# Residue by residue against a Reactive intermediate/imine deaminase

The target is a Reactive intermediate/imine deaminase from Bacteroidota.

Target sequence: MKKITSVHTPSAPPALGPYSQAVASGGFLFVSGQLGLDPATGKLAGPSKEEEIEQVFKNAGHILEAAGCRFEDVVKCTGFLTDIADFPLFNTIYAKYFREPFPARAVFEVAALPVKGAVAELEIIAKMTDNLSM

Starting minibinder: GRRRLERVPVDPKPARYRARVDTEDEADAEAERLVAEVRRRAAERGLEPGMNVLTFELDDGTWGVRVIPYFFAIVERR

Backbone model:
Amino acid sequence: MKKITSVHTPSAPPALGPYSQAVASGGFLFVSGQLGLDPATGKLAGPSKEEEIEQVFKNAGHILEAAGCRFEDVVKCTGFLTDIADFPLFNTIYAKYFREPFPARAVFEVAALPVKGAVAELEIIAKMTDNLSM
Amino acid sequence: GRRRLERVPVDPKPARYRARVDTEDEADAEAERLVAEVRRRAAERGLEPGMNVLTFELDDGTWGVRVIPYFFAIVERR
């Protein structure tokens, strides 16, 4: 039997549409694609691309925490860039959050993201494990 | 005149409530108990509780339970 449970945190950008910040089902957490929106302002973090991309990972991290997950529980990442030339910068920031064994990953250039001016989006899937330590 | 009340998130990292039990029915019961504890602690602090309540089967057939609050303070909005 599969239970589907939505996950919410005020520490990440709110879901302003017909989606959840994340859903848990079958022992996995499916986190909606995160843009570099500052949850306090509702605007892209900046002015640099580095700050915006860092905010992407911060937003994802808060949603993981809301479900009791950590970046080390992540099994799959999909990155979306509006300019593939930003991949080295994306990868540098990405590496701050992940350690071996690394999650499976794909990174693509896309024509646009659903916020004007957004440079990156990250979608992740985590496995919910028995991590009863604090 | 008075203004409407507003819910404002409380910033501190909330305590996580979790358990591991043998069955789905035990997981559901433990989740209910932990939800009640979160509500009690919120009331003691004068806070409005929100929470994520997760039950899930582990690889060994036992069950994990997590109740993770995100609290709000109630303030008067001008």

The structures and every change in binding described here were computed, not measured.

1. The first mutant carries I68M, in the binder's fourth strand. Its affinity for the target is estimated to be close to that of the template. In the template, I68 lies against two target alanines, A66 and A67. M68 keeps both neighbors and reaches G68 of the target as well. Methionine is about as greasy as isoleucine and more flexible, so the likely reason for the tie is that one hydrophobic side chain does the other's job on this small, smooth patch. The template keeps I68.

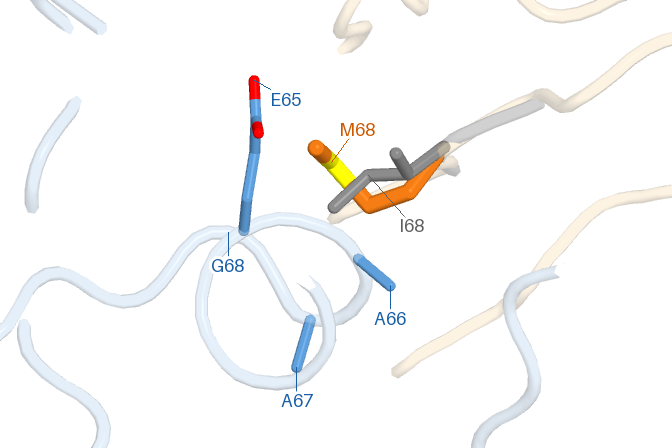
I68M in close-up, with the old side chain in gray, the new one in orange and target residues E65, A66, A67 and G68 in blue. Only one of the repeated predictions is pictured each time, with dashes for its possible hydrogen bonds; only those that persist from model to model count as bonds in the text.

2. The next mutant combines V53I/L58F/D59T, two changes in the third strand and one in the loop after it. According to the structural model, the trio sharply decreases binding to the target. I53 does no more than V53 did, which was to graze the target's T5. F58 still rests against T129 and D130, as L58 had. The clearest change is at 59, where the aspartate's salt bridge with the target's K127 gives way to a slight touch from threonine. Threonine has no charge to offer a lysine, which may account for part of the drop, but the three mutations were made together and the blame can't be divided. None is kept.

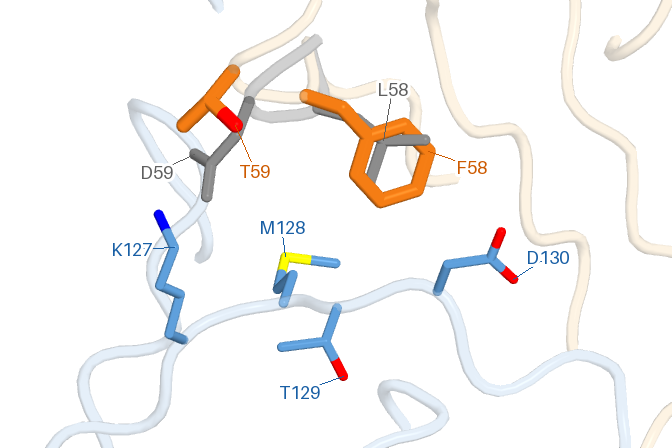
L58F and D59T from the V53I/L58F/D59T mutant, near target residues K127, M128, T129 and D130.

3. R18P swaps a long, charged side chain in the second strand for a compact, rigid one. With it installed, the binder is predicted to prove an equivalent binder. R18 leans on M134, the last residue of the target, and P18 has no lasting contact with the target at all. Losing that contact without a predicted penalty suggests that it was worth little, perhaps because an arginine against a methionine leaves its charge unpaired. The template stays as it was, with R18.

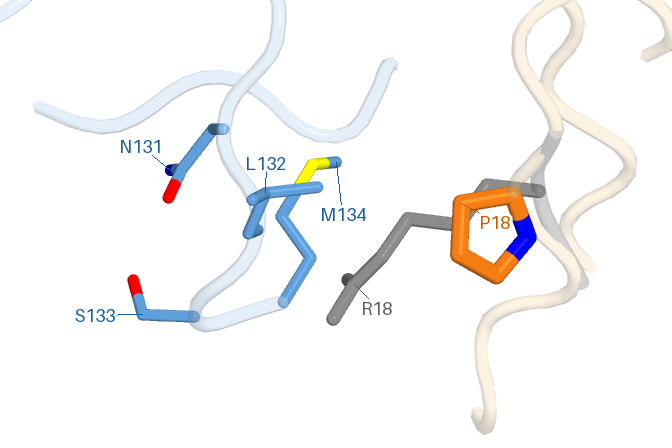
R18P beside the end of the target chain, with target residues N131, L132, S133 and M134.

4. A19M is next door in the second strand, and puts a long greasy side chain where there was a very small one. It is predicted to be binding-neutral. A19 has no lasting contact with the target, and M19 only just reaches the target's L132. Two greasy side chains meeting so lightly probably bury too little surface to matter. A19 remains in the template.

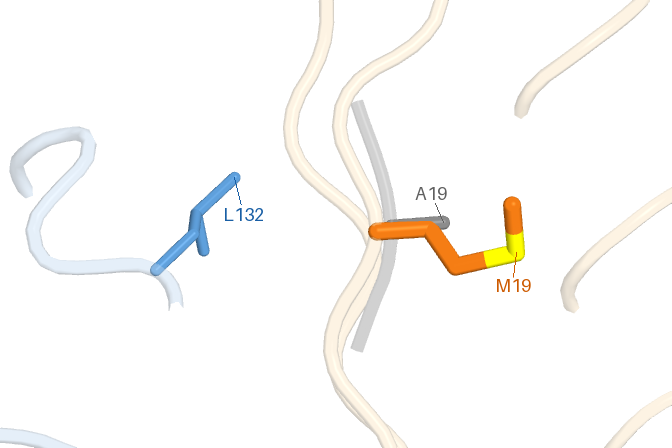
A19M, with the target's L132.

5. E24K reverses a charge in the binder's first helix. The variant's affinity for the target is estimated to be close to that of the template. E24 makes only a glancing contact with the target's M1, and K24 loses it. The salt bridge between the binder's D28, also in this helix, and the target's K3 disappears too. That the prediction hardly moves suggests these charges at the edge add little, as is common for charged groups that can pair with water instead. The mutation is not carried forward.

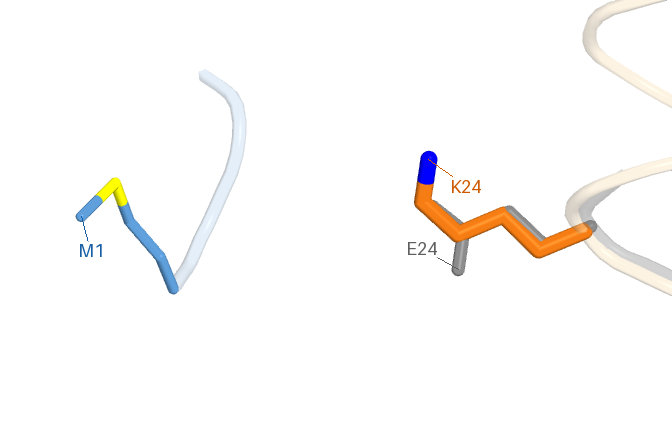
E24K in the first helix, near the target's M1.

6. F72S trims a large aromatic ring in the fourth strand down to a small polar side chain. According to the structural model, it leaves binding to the target unaffected. F72 only brushes the target's P10, and S72 is too short to hold on to anything there. Meanwhile the binder's R16 picks up a hydrogen bond to the backbone of the target's E65 and settles against that residue. This new contact may offset the lost one, though the model doesn't prove it. F72 stays.

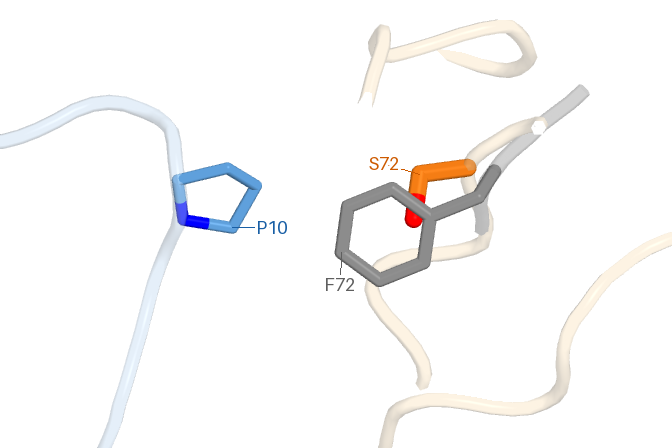
F72S, with the target's P10.

7. Y70Q, also in the fourth strand, replaces an aromatic side chain with a polar, flexible one. With Q70 installed, the binder is expected to prove an equivalent binder. Y70 lies against the target's H8 and P10. Q70 gives up that packing and makes a hydrogen bond to the backbone of H8. Glutamine's amide is well suited to such a bond, so one kind of contact seems to have been traded for another of similar value. The template keeps its tyrosine.

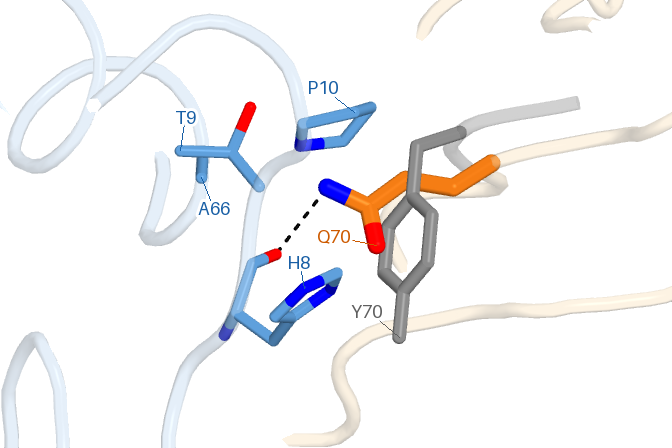
Y70Q, with target residues H8, T9, P10 and A66.

8. I68K returns to the fourth-strand position facing the target's alanines, this time with a charged side chain. It is predicted to be a loss for binding, and a plain one. K68 stays against A66 and reaches G68, but it no longer rests on A67. Elsewhere, the binder's F56 gains contact with the target's T129, which doesn't make up for the change. The likely problem is that lysine's charge gains nothing from alanine and costs energy to bury, whereas methionine, uncharged, was tolerated here. I68 is kept.

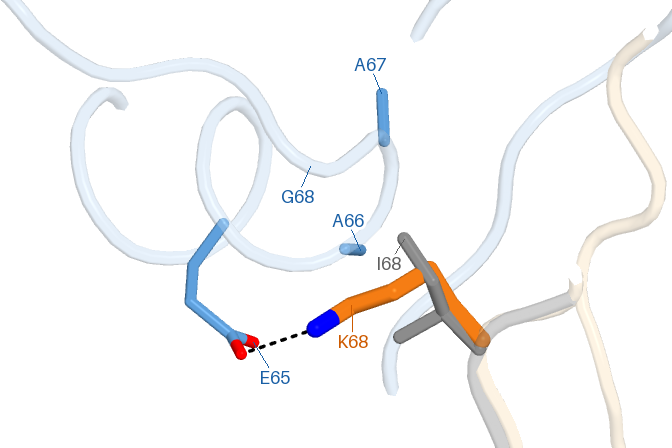
I68K, with target residues E65, A66, A67 and G68.

9. N52I puts a greasy side chain in place of a polar one in the third strand. The variant's affinity for the target is estimated to be far lower than that of the template. N52 lies against the target's V7 and hydrogen-bonds to the backbone of both H8 and A66. With I52, the model can't place the binder on the target with any certainty, so there are no new contacts to read. Isoleucine's side chain can't form hydrogen bonds, and leaving two backbone partners unsatisfied is a plausible cause. N52 stays.

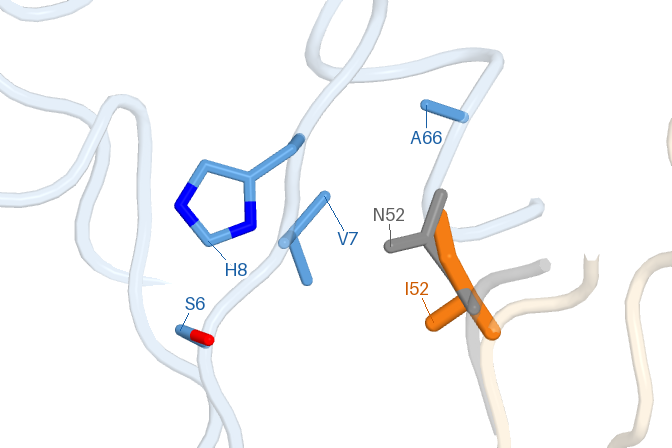
N52I, with target residues S6, V7, H8 and A66.

10. This mutant joins R41E/G50T/R66N, from the first helix, the third strand and the fourth strand. According to the structural model, the combination increases binding to the target. Neither residue 41 nor residue 50 touches the target before or after. R66 hydrogen-bonds to the backbone of A67, G68 and T129; the shorter N66 keeps the bonds to A67 and T129. Around it, the binder's R18 gains a hydrogen bond to the backbone of D130, L54 meets V7 and F56 meets T129, while D28 loses its salt bridge with K3 and L58 loosens from T129 and D130. Such a mixed exchange doesn't explain the gain, nor does it show which mutation matters. All three enter the template.

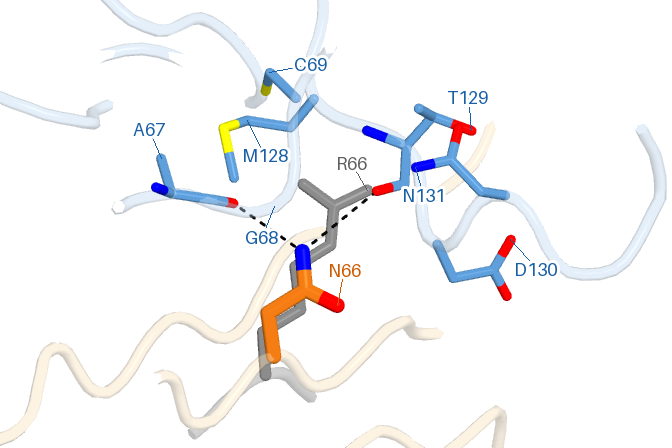
R66N from the R41E/G50T/R66N mutant, with target residues A67, G68, C69, M128, T129, D130 and N131.

11. F56W enlarges an aromatic side chain in the third strand. With W56 installed, the binder is predicted to prove an equivalent binder. F56 now sits against the target's M128, T129 and D130. W56 keeps the first two, adds G27 and hydrogen-bonds to the backbone of M128. In exchange, N66 loses its bond to the backbone of T129, and R18 swaps its bond to the backbone of D130 for one to N131. Both side chains are large, greasy aromatics, which probably explains why they are so nearly interchangeable. F56 is retained.

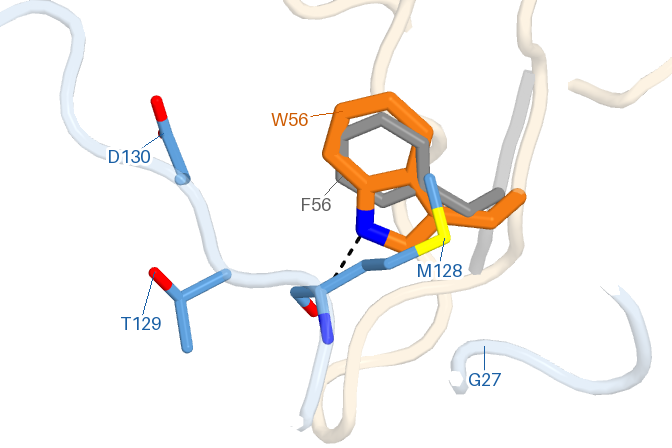
F56W, with target residues G27, M128, T129 and D130.

12. F56H/L58N/N66L changes two neighbors in the third strand and one residue in the fourth. It is predicted to be a loss for binding, and a large one. On paper the third strand looks busy: H56 holds all three of its neighbors and adds a hydrogen bond to the backbone of D130, and N58 hydrogen-bonds to D130 too. L66, however, sits against A67 without either of the backbone bonds that N66 made to A67 and T129. Leucine's side chain can't make them, which may contribute, but the mutations can't be separated here. All three are dropped.

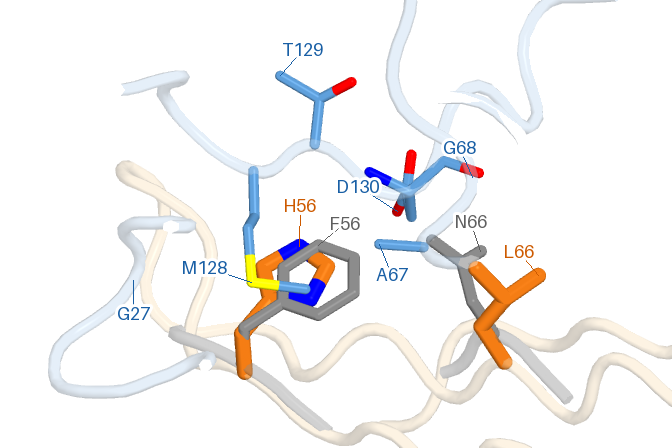
F56H and N66L from the F56H/L58N/N66L mutant, with target residues G27, A67, G68, M128, T129 and D130.

13. E24Q takes the charge off the first-helix glutamate while nearly keeping its size. The variant's affinity for the target is estimated to be close to that of the template. E24 just grazes the target's M1, and Q24 makes no lasting contact. As with the lysine tried here before, the result suggests that the position lies too far out for its charge to count. E24 remains.

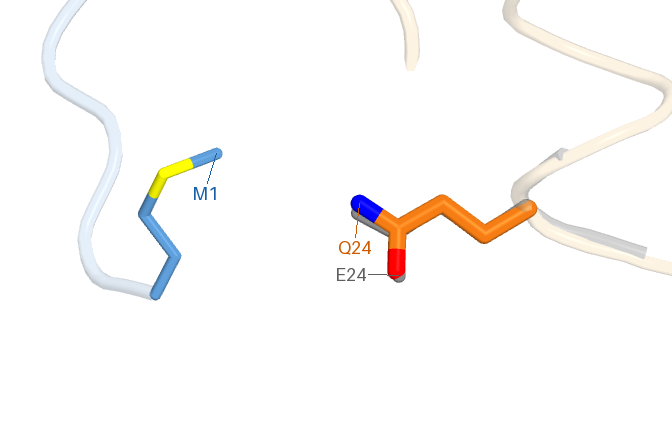
E24Q, near the target's M1.

14. F56R replaces the third-strand aromatic with a long, positively charged side chain. According to the structural model, it greatly decreases binding to the target. R56 hydrogen-bonds to the backbone of M128 and T129 and still lies against M128, but the packing on T129 and D130 is gone. R18's hydrogen bond to the backbone of D130, R20's salt bridge with D130 and L54's contact with V7 are lost as well. Arginine can't supply the greasy aromatic surface that phenylalanine and tryptophan share, and its new hydrogen bonds apparently don't compensate. F56 stays.

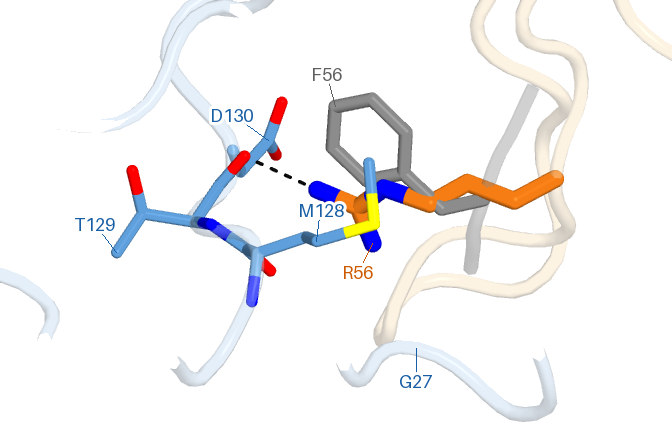
F56R, with target residues G27, M128, T129 and D130.

15. P9L exchanges a rigid side chain in the first strand for a larger, more flexible greasy one. With L9 installed, the binder is predicted to prove a superior binder. Both residues rest against the target's P10, so the direct contact looks much the same. Elsewhere, L58 settles back against T129 and D130, while R18 loses its bond to the backbone of D130 and N66 its bond to the backbone of T129. Leucine's extra greasy surface beside a proline may help, but the contacts alone don't settle it. L9 joins the template.

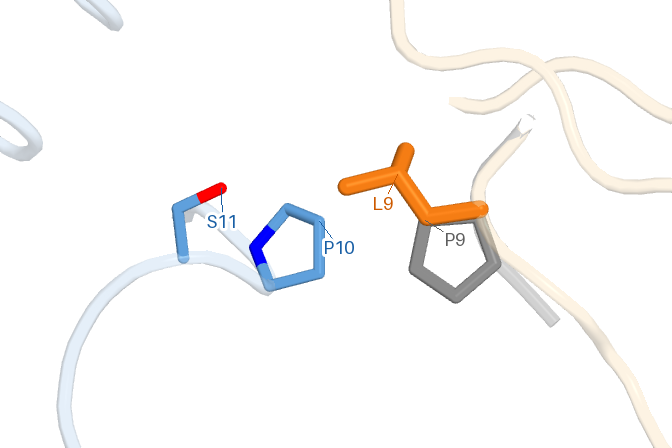
P9L, with target residues P10 and S11.

16. P12S puts a small polar residue into the loop after the first strand. It is predicted to be binding-neutral. P12 lightly touches the target's S11 and E65, and S12 touches neither. K13 loses its salt bridge with E65, and L58 its contact with T129. R18 leaves L132, sits against G68 and hydrogen-bonds to the backbone of G68 and D130. These gains and losses may roughly cancel. P12 is kept.

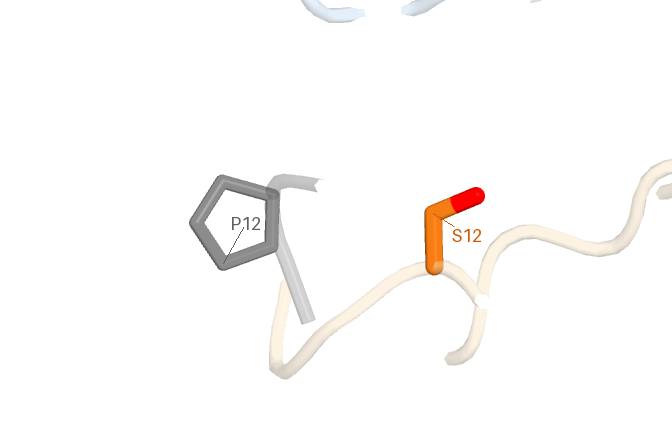
P12S, with the old binder laid onto the new pose; no target residue is close enough to be drawn.

The best design overall is therefore the start plus R41E/G50T/R66N and P9L, and it is predicted to bind far better than the start did.

Final design: GRRRLERVLVDPKPARYRARVDTEDEADAEAERLVAEVRREAAERGLEPTMNVLTFELDDGTWGVNVIPYFFAIVERR

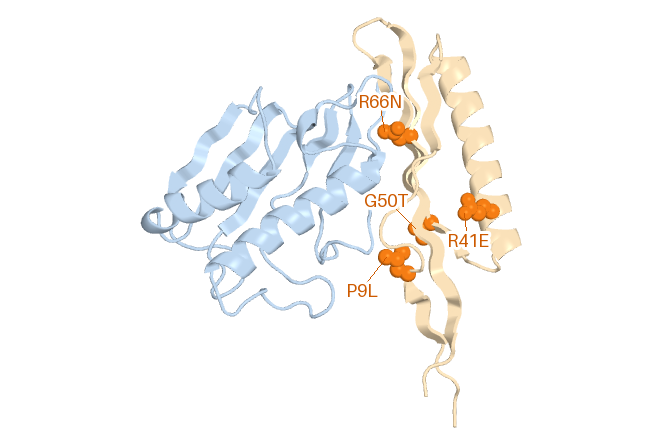
The whole final complex, with the target in pale blue, the binder in pale orange and the side chains that differ from the start as orange spheres.

What does this target want from a binder? The predictions favor a mostly greasy surface with a few well-placed polar groups. At 56, they favor a large aromatic: phenylalanine and tryptophan score alike against M128 and T129, while arginine costs a great deal. At 68, they favor an uncharged greasy side chain, isoleucine or methionine, against A66 and A67, and disfavor lysine. At 52, they favor asparagine, which bonds to the backbone of H8 and A66, and strongly disfavor isoleucine. At 9, leucine is preferred to proline beside P10.

Other lessons are less certain. Asparagine at 66 came in with a favorable group and leucine there with a poor one, which hints at a polar side chain for the backbone of A67. Aspartate at 59 pairs with K127 and was lost only in a poor combination, so keeping it looks prudent. L58 was replaced only in poor combinations too. L54, against T5, V7, A67 and M128, and R20, paired with D130, were never varied, but their contacts argue for leaving them alone.

Positions 12, 18, 19, 24, 70 and 72 tolerated the changes tried, so they offer room for other needs. The main things to avoid are a charge on the greasy patches and a greasy side chain where the target's backbone needs a hydrogen-bonding partner.